A proline in a surface loop, flanked by an arginine and a tyrosine, marked this site on holo-[acyl-carrier-protein] synthase from a Marinimicrobia bacterium. The binder was an antibody Fv. All structures and binding effects here were computed, not measured, and may be mistaken.

Target: MISVGTDIVKVSRIKKLLNNERFIHRVYSKKEIDYCLSRPYPELSFSGKFAGKEAVKKALYSSGRIKYIPTFKSIQILNKKDFSPFVEIDITGFYQNIVFYISVSHEKNYAIAFVHADIN

Starting Fv: VH: EVQLVQSGAEVKKPGSSVKVSCKASGGSFSKYAISWVRQAPGQGLEWMGGYFPQYDTANYAQKFQGRVTITADESTSTAYMELSSLRSEDTAVYYCARGGDDNSDDNTSRAGIFAYWGQGTLVTVSS VL: DIQMTQSPSSLSASVGDRVTITCRASQSVISYLNWYQQKPGKAPKLLIYDASKLQSGVPSRFSGSGSGTDFTLTISSLQPEDFATYYCQQLFSFPHTFGQGTKLEIK

The predicted pose of the binder on its target:
């Protein structure tokens, strides 16, 4: 079974929220924060990961197989050495048989993510 | 074993420009951000900006925006910092700095963690 | 810009003393804070990164603690080679600002 999700976010919205430490800890893992802060424009990377997490939630929701929506922090949008993104969900059980494919793009004002979930 | 070797001391007149070089040896150049930090005599450290080779872009402190340009030449493993419209208060030692190696267990390769430093270049601005 | 305020600006201590130096950020930097040592005429040397992680080759008598806005560098038993100026630096947002420095002198 294949399910998809996409999301677009304003970078300025995320940039304002980054002034709030509680928001950062609620949404992002240490690995994600370290990666974003290492980039020339951290707010673009934070926004891309936020859009990625939303896109994963949408793909899971639209599949009809999830009883509850996972938290932002439990959905990690991590990076390989070539900077390409991948999804890692830190929840056992319902997500063991799901393979996620993700693409993230950003422009000065917006970030967008697309997620393809292959379930089963 | 990375070494950052900077160009020699310079004496400049107000209104002129200076270009300081920073040559990396003993390691990979192209994937590590190079940052520039200065220190006026008897003063603390001041972050000026950083260059990110994989993005071919720089981030500059607002104080220096419009006066500083940080570039790199991959073929010679050399970074450059050029500061224009020099004033007497630009008299300082200028350092280049870099994060640690990616293959280190220390995880110090991120921009802003300065594991390696150049020896410093004294730039004196006087009339 | 995030302002980094160190205290004290200078202190005198004897070999064997326990020394603490503090650093306060004008807003939270989470744990994205480094400590450097600088001796006269030399480039700074990284001691502590990410608030509490000891850089390779740095003696275990150096330790860092804190998160958010308040950070501390501790030297558990001061050695003769530890007399230097110490700087904190945040790396949470650009520009990656430094504190004003703390000069540690022999008593």
């Amino acid at each position: 079974m294949i399910s998809v999700g996409t999301d677009i976010v304003k970078v300025s919205r995320i940039k304002k929220l980054l002034n709030n430490e509680r928001f950062i800890h609620r949404v992002y893992s240490k690995k994600e924060i370290d990666y974003c802060l290492s980039r020339p424009y951290p707010e673009l990377s934070f926004s891309g990961k936020f859009a990625g997490k939303e896109a994963v939630k949408k793909a899971l929701y639209s599949s009809g197989r999830i009883k509850y929506i996972p938290t932002f922090k439990s959905i990690q949008i991590l990076n390989k050495k070539d900077f390409s993104p991948f999804v890692e969900i830190d929840i056992t059980g319902f997500y063991q048989n799901i393979v996620f494919y993700i693409s993230v793009s950003h422009e000065k004002n917006y970030a967008i993510a697309f997620v393809h979930a292959d379930i089963n | 074993e990375v070494q950052l070797v900077q160009s020699g001391a310079e004496v400049k007149k107000p209104g002129s420009s200076v270009k300081v070089s920073c040559k990396a040896s003993g390691g990979s150049f192209s994937k590590y951000a190079i940052s520039w930090v200065r220190q006026a005599p008897g003063q603390g450290l001041e972050w000026m900006g950083g260059y990110f080779p994989q993005y071919d872009t720089a981030n500059y402190a607002q104080k220096f925006q419009g006066r500083v340009t940080i570039t790199a030449d991959e073929s010679t493993s050399t970074a450059y910092m050029e500061l224009s419209s020099l004033r007497s208060e630009d008299t300082a030692v200028y350092y280049c700095a870099r994060g640690g190696d990616d293959n280190s267990d220390d995880n110090t390769s991120r921009a802003g963690i300065f594991a390696y430093w150049g020896q410093g270049t004294l730039v004196t601005v006087s009339s | 810009d995030i302002q980094m305020t160190q205290s004290p600006s200078s202190l005198s201590a004897s070999v064997g003393d326990r020394v603490t130096i503090t650093c306060r950020a004008s807003q939270s930097v989470i744990s994205y804070l480094n400590w450097y040592q600088q001796k006269p005429g030399k480039a700074p040397k990284l001691l502590i990164y990410d608030a509490s992680k000891l850089q390779s080759g740095v003696p275990s008598r150096f330790s860092g603690s804190g998160s958010g806005t308040d950070f501390t560098l501790t030297i558990s038993s001061l050695q003769p080679e530890d007399f230097a100026t110490y700087y904190c630096q945040q790396l949470f947002s650009f520009p990656h600002t430094f504190g004003q420095g703390t000069k540690l002198e022999i008593k």

Numbering runs sequentially along each chain, and residues without a heavy-chain or light-chain label belong to the target. Initially, CDR-H2 lay against the Arg39–Tyr41 loop and Phe83, while the light chain covered helical residues including Ile24, Lys30, Asp34 and Leu37. Each step edited the best design so far, the incumbent.

The first step combined heavy-chain Q54Y, T57A and D106I, and the model suggested higher affinity than before. In CDR-H2, heavy-chain Tyr54 kept the glutamine's packing on Phe83 and added a hydrogen bond to the Asp82 backbone. Heavy-chain Ala57 gave up the threonine's hydrogen bond to Tyr41 but packed on it and Pro40, while the heavy-chain Ala58 backbone bonded to Tyr41. In CDR-H3, heavy-chain Ile106 replaced an aspartate lacking steady contact and settled against Tyr35, Asn79 and Phe83. Added nonpolar burial plausibly helped, though no edit could be credited alone. All three were kept.

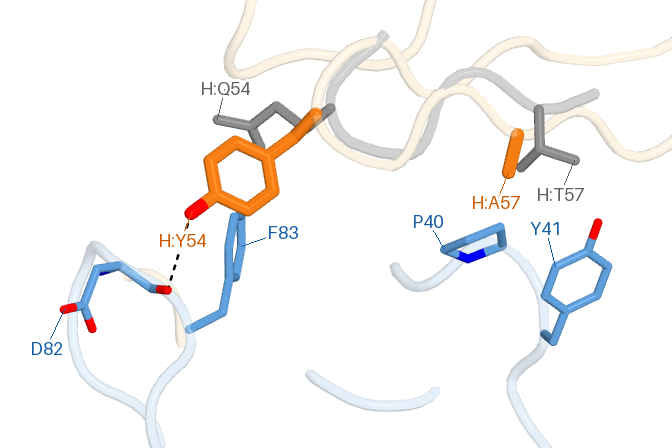
Heavy-chain T57A and Q54Y beside Pro40, Tyr41, Asp82 and Phe83, with old side chains gray, new ones orange and target residues blue. In every panel, a dashed line is a polar contact in that particular model; a bond that most other predictions lack is treated as absent in the text.

Next came heavy-chain N59Y, I106T and N107R, a variant predicted in simulations to bind far less favorably than the incumbent. No reliable pose emerged. Previously, heavy-chain Asn59 and Asn107 had hydrogen-bonded to the backbones of Pro40 and Asn79, respectively, and heavy-chain Asn107 had also touched Lys31 and Leu78. Bulkier replacements may have spoiled those fits, and threonine offered less nonpolar surface than isoleucine, but the effects could not be separated.

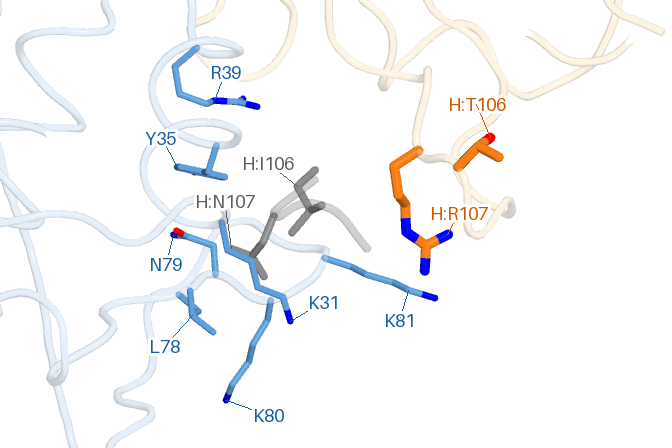
Heavy-chain N107R and I106T, overlaid on the earlier pose near Lys31, Tyr35, Leu78 and Asn79.

The heavy-chain F52Y variant was judged likely to bind far less avidly than the incumbent. The CDR-H2 phenylalanine had rested on Arg39 and Pro40; with tyrosine, the complex could not be placed confidently. Perhaps the added hydroxyl found neither room nor a partner.

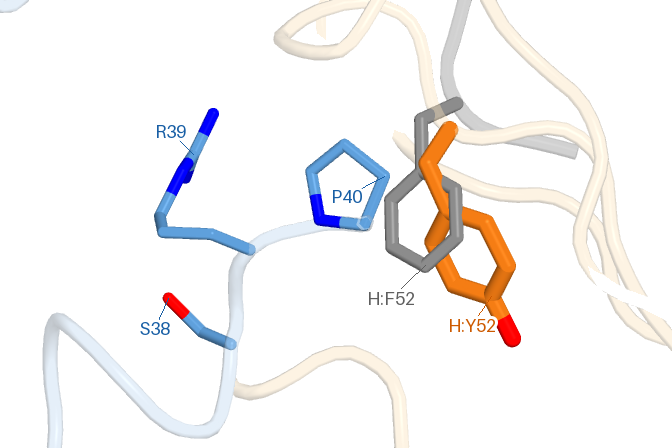
Heavy-chain F52Y, overlaid on the earlier pose beside Ser38, Arg39 and Pro40.

Heavy-chain G100Y, in CDR-H3, was expected to bind more tightly than the incumbent. Neither residue steadily touched the target, and the variant lost both the heavy-chain Ala58 bond to Tyr41 and the packing of heavy-chain Arg110 on Asp34. The contacts therefore did not explain the gain, although replacing a flexible glycine might have steadied the loop. The edit was carried forward.

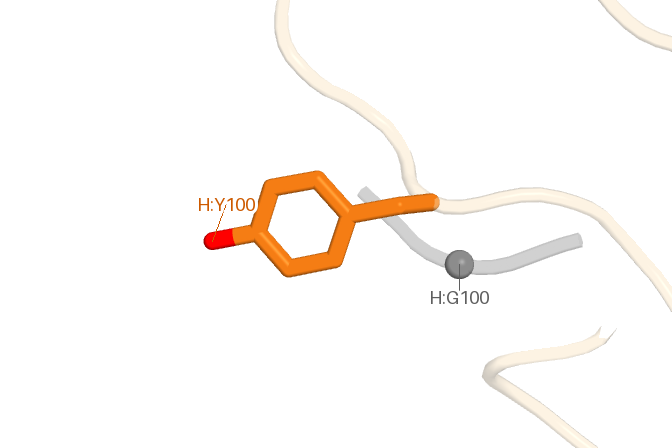
Heavy-chain G100Y, with no target residue near enough to draw.

Light-chain F92Y, in CDR-L3, gave a predicted loss in affinity. Tyrosine preserved the phenylalanine's packing on Ile24 and Leu37 and added a hydrogen bond to the Leu18 backbone. That bond may not have repaid the cost of stripping water from a hydroxyl beside a hydrophobic patch.

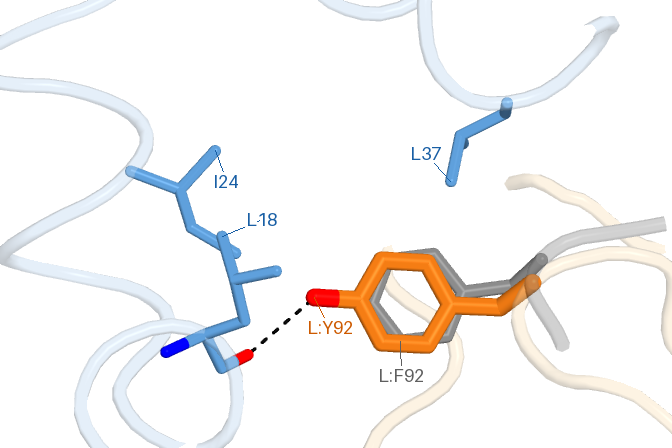
Light-chain F92Y with Leu18, Ile24 and Leu37.

The computed effect of heavy-chain Y55F on binding was about neutral. This CDR-H2 position lost its hydrogen bond to Arg39, stayed against Arg39 and Pro40, and picked up Phe83. Either the bond was worth little or the new packing offset it. The incumbent stood.

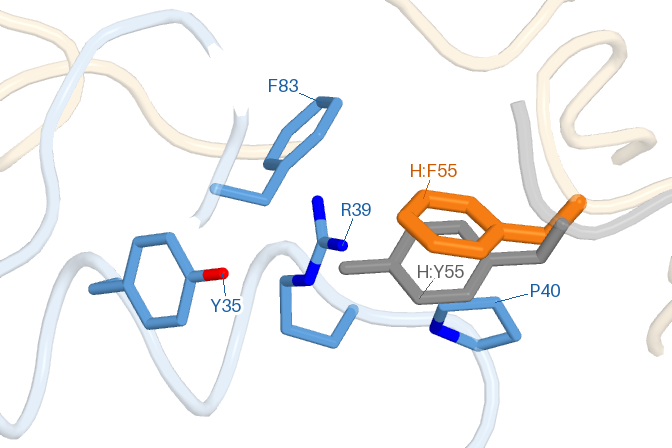
Heavy-chain Y55F among Tyr35, Arg39, Pro40 and Phe83.

Heavy-chain S109E, together with light-chain D50E and F92I, left modelled affinity lower than before. In CDR-H3, heavy-chain Glu109 formed a salt bridge with Arg39, where serine had only grazed Asp34. In CDR-L2, light-chain Glu50 retained the aspartate's salt bridge with Lys30 but sat near the like charge of Asp34. Light-chain Ile92 lost Ile24 and scarcely reached Leu37. Repulsion or poorer packing could have outweighed the new bridge, but neither was isolated.

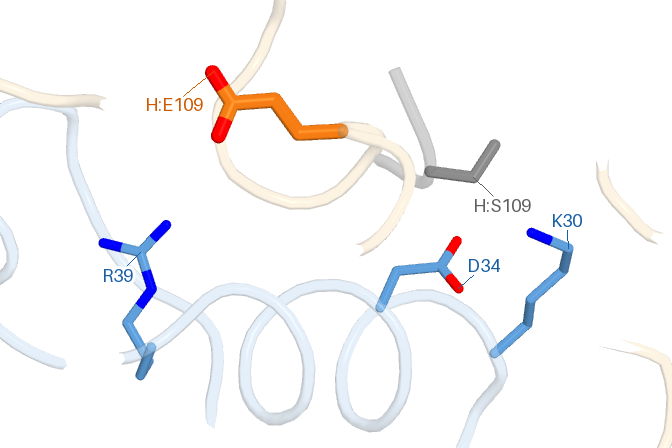
Heavy-chain S109E near Lys30, Asp34 and Arg39.

In simulations, light-chain F94S was predicted to bind less favorably than the incumbent. The CDR-L3 phenylalanine had lain against Pro40 and Pro42, whereas serine made no lasting contact. Aromatic faces pair well with proline rings, and the small polar side chain presumably left them uncovered.

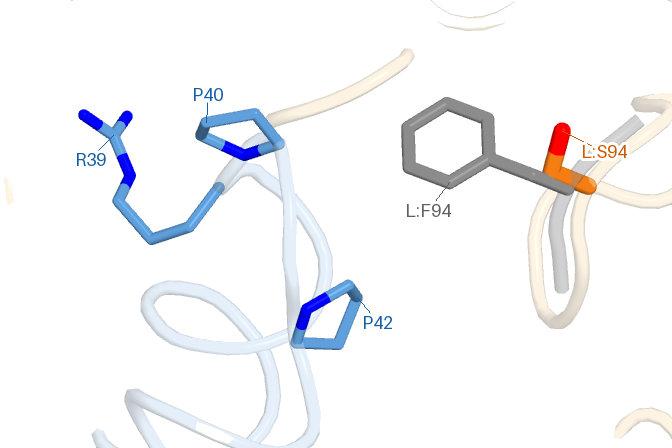
Light-chain F94S beside Arg39, Pro40 and Pro42.

The light-chain Y32N variant was predicted to bind far less avidly than the incumbent. The CDR-L1 tyrosine had packed on Ile33 and Leu37 while hydrogen-bonding to Asp34. The variant yielded no dependable pose, probably because asparagine was too short and polar to do both jobs.

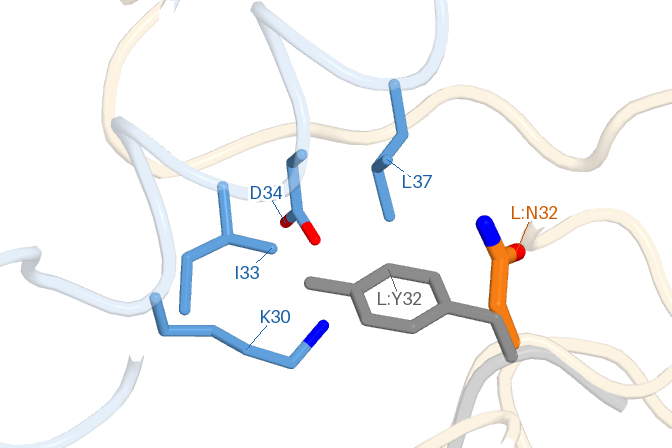
Light-chain Y32N, overlaid on the earlier pose near Lys30, Ile33, Asp34 and Leu37.

A variant joining heavy-chain Y54D with light-chain F92W and F94G was expected to bind far less tightly than the incumbent. Its placement was uncertain. The edits removed the ring on Phe83, brought an acid near Asp82, enlarged the residue on Ile24 and Leu37, and deleted the side chain covering Pro40 and Pro42. The last change echoed light-chain F94S, but any of them could have contributed.

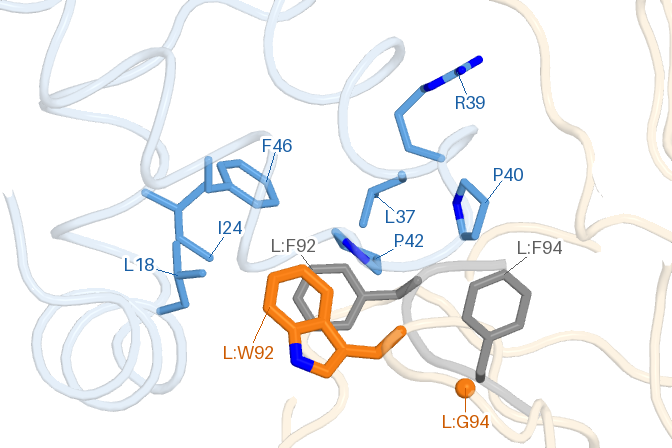
Light-chain F92W and F94G with Ile24, Leu37, Pro40 and Pro42.

Heavy-chain Y55E gave a predicted gain in affinity. Glutamate replaced the tyrosine's hydrogen bond and packing on Arg39 with a salt bridge, while still touching Pro40. Since phenylalanine had changed little here, complementary charge seemed more useful than a ring. This variant became the incumbent.

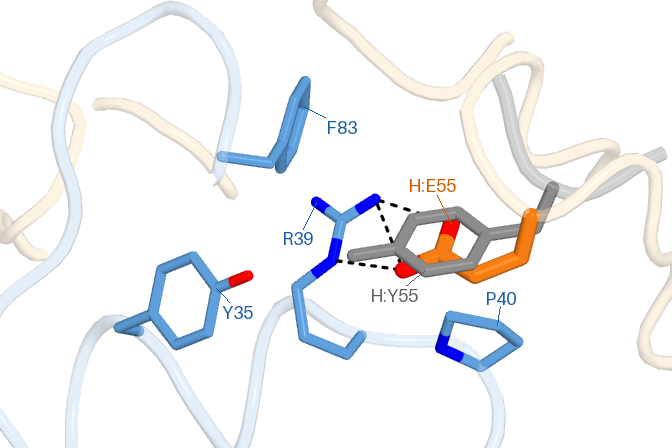
Heavy-chain Y55E among Tyr35, Arg39, Pro40 and Phe83.

The modelled effect of light-chain F92M was roughly neutral. Methionine only brushed Ile24 and Leu37, where phenylalanine had packed against them. Close aromatic packing thus appeared dispensable, which also cautioned against blaming the earlier isoleucine's thin contacts. Phenylalanine stayed.

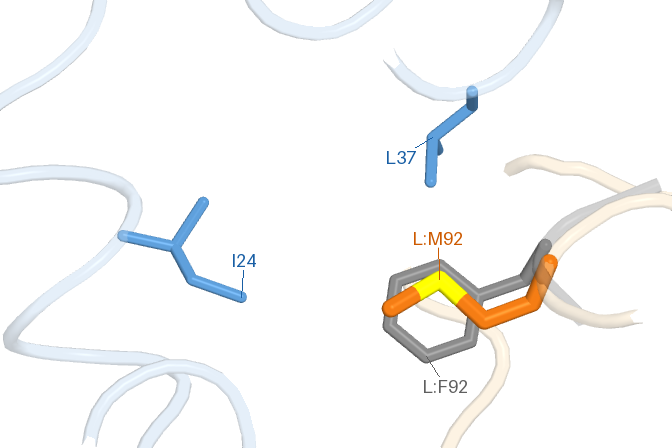
Light-chain F92M beside Ile24 and Leu37.

The model suggested that heavy-chain F52L left affinity far lower than before. Leucine held Pro40 but lost Arg39. Elsewhere, heavy-chain Ala57 came off Tyr41 and light-chain Ile30 off His25, while heavy-chain Thr108 met Lys31. Alongside the tyrosine result, this implied a need for phenylalanine's particular shape, flat and without a polar tip.

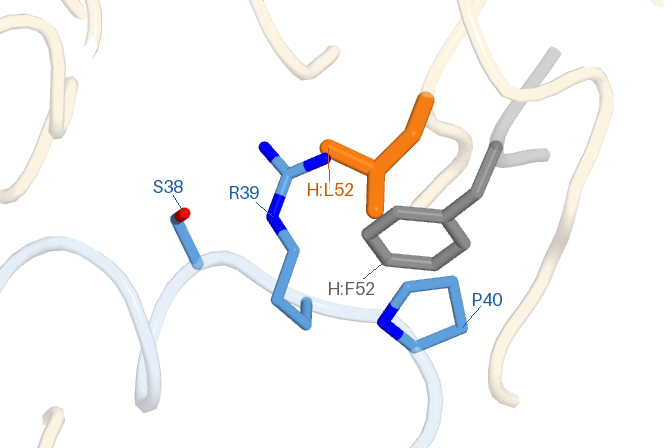
Heavy-chain F52L beside Ser38, Arg39 and Pro40.

In simulations, heavy-chain A58S was predicted to bind about as favorably as the incumbent. Both residues made only glancing contact with Tyr41, so this CDR-H2 position seemed peripheral. Light-chain Lys53 came near the like charge of Lys30 without an evident net penalty. The edit was not kept.

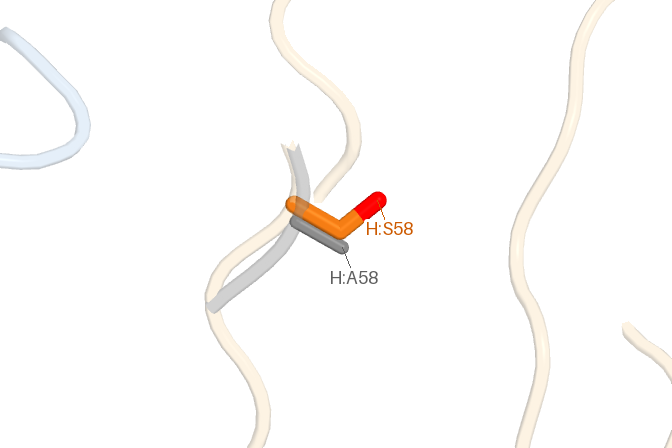
Heavy-chain A58S, with no target residue close enough to show.

The heavy-chain E55D variant was judged likely to bind about as well as the incumbent. The shorter aspartate preserved both the Arg39 salt bridge and the Pro40 contact, suggesting that charge mattered more than reach. Glutamate was retained.

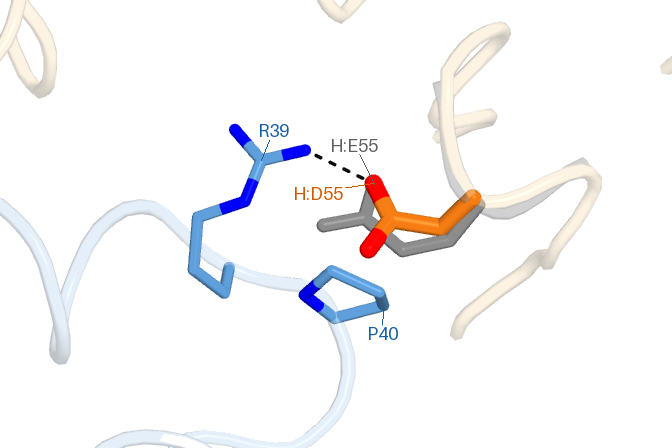
Heavy-chain E55D with Arg39 and Pro40.

The best design overall carried heavy-chain Q54Y, Y55E, T57A, G100Y and D106I, with the light chain unchanged. Its interface was modelled confidently, and its predicted binding was far better than the start's.

Final Fv: VH: EVQLVQSGAEVKKPGSSVKVSCKASGGSFSKYAISWVRQAPGQGLEWMGGYFPYEDAANYAQKFQGRVTITADESTSTAYMELSSLRSEDTAVYYCARGYDDNSDINTSRAGIFAYWGQGTLVTVSS VL: DIQMTQSPSSLSASVGDRVTITCRASQSVISYLNWYQQKPGKAPKLLIYDASKLQSGVPSRFSGSGSGTDFTLTISSLQPEDFATYYCQQLFSFPHTFGQGTKLEIK

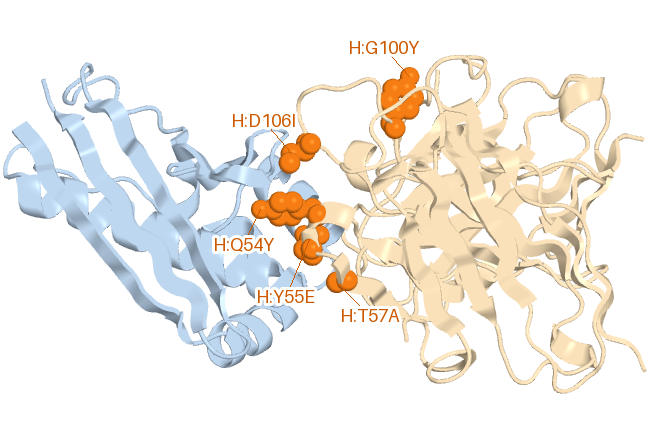
The whole final complex, with the target pale blue, the binder pale orange and side chains that differ from the start as orange spheres.

The predictions favored aromatic cover on the proline loop and neighboring helix: heavy-chain Phe52 on Arg39 and Pro40, light-chain Phe94 on Pro40 and Pro42, and light-chain Tyr32 on Ile33 and Leu37 with its bond to Asp34. They favored either acid at heavy-chain 55 opposite Arg39, phenylalanine or methionine at light-chain 92, and, for unclear reasons, tyrosine over glycine at heavy-chain 100. Heavy-chain Tyr54, Ala57 and Ile106 were supported only as a group. Heavy-chain Asn59 and Asn107 supplied backbone hydrogen bonds and light-chain Asp50 paired with Lys30, but none was tested alone. The changes to avoid, by these predictions, were tyrosine or leucine at heavy-chain 52, a hydroxyl on the ring at light-chain 92, and small polar residues at light-chain 32 or 94.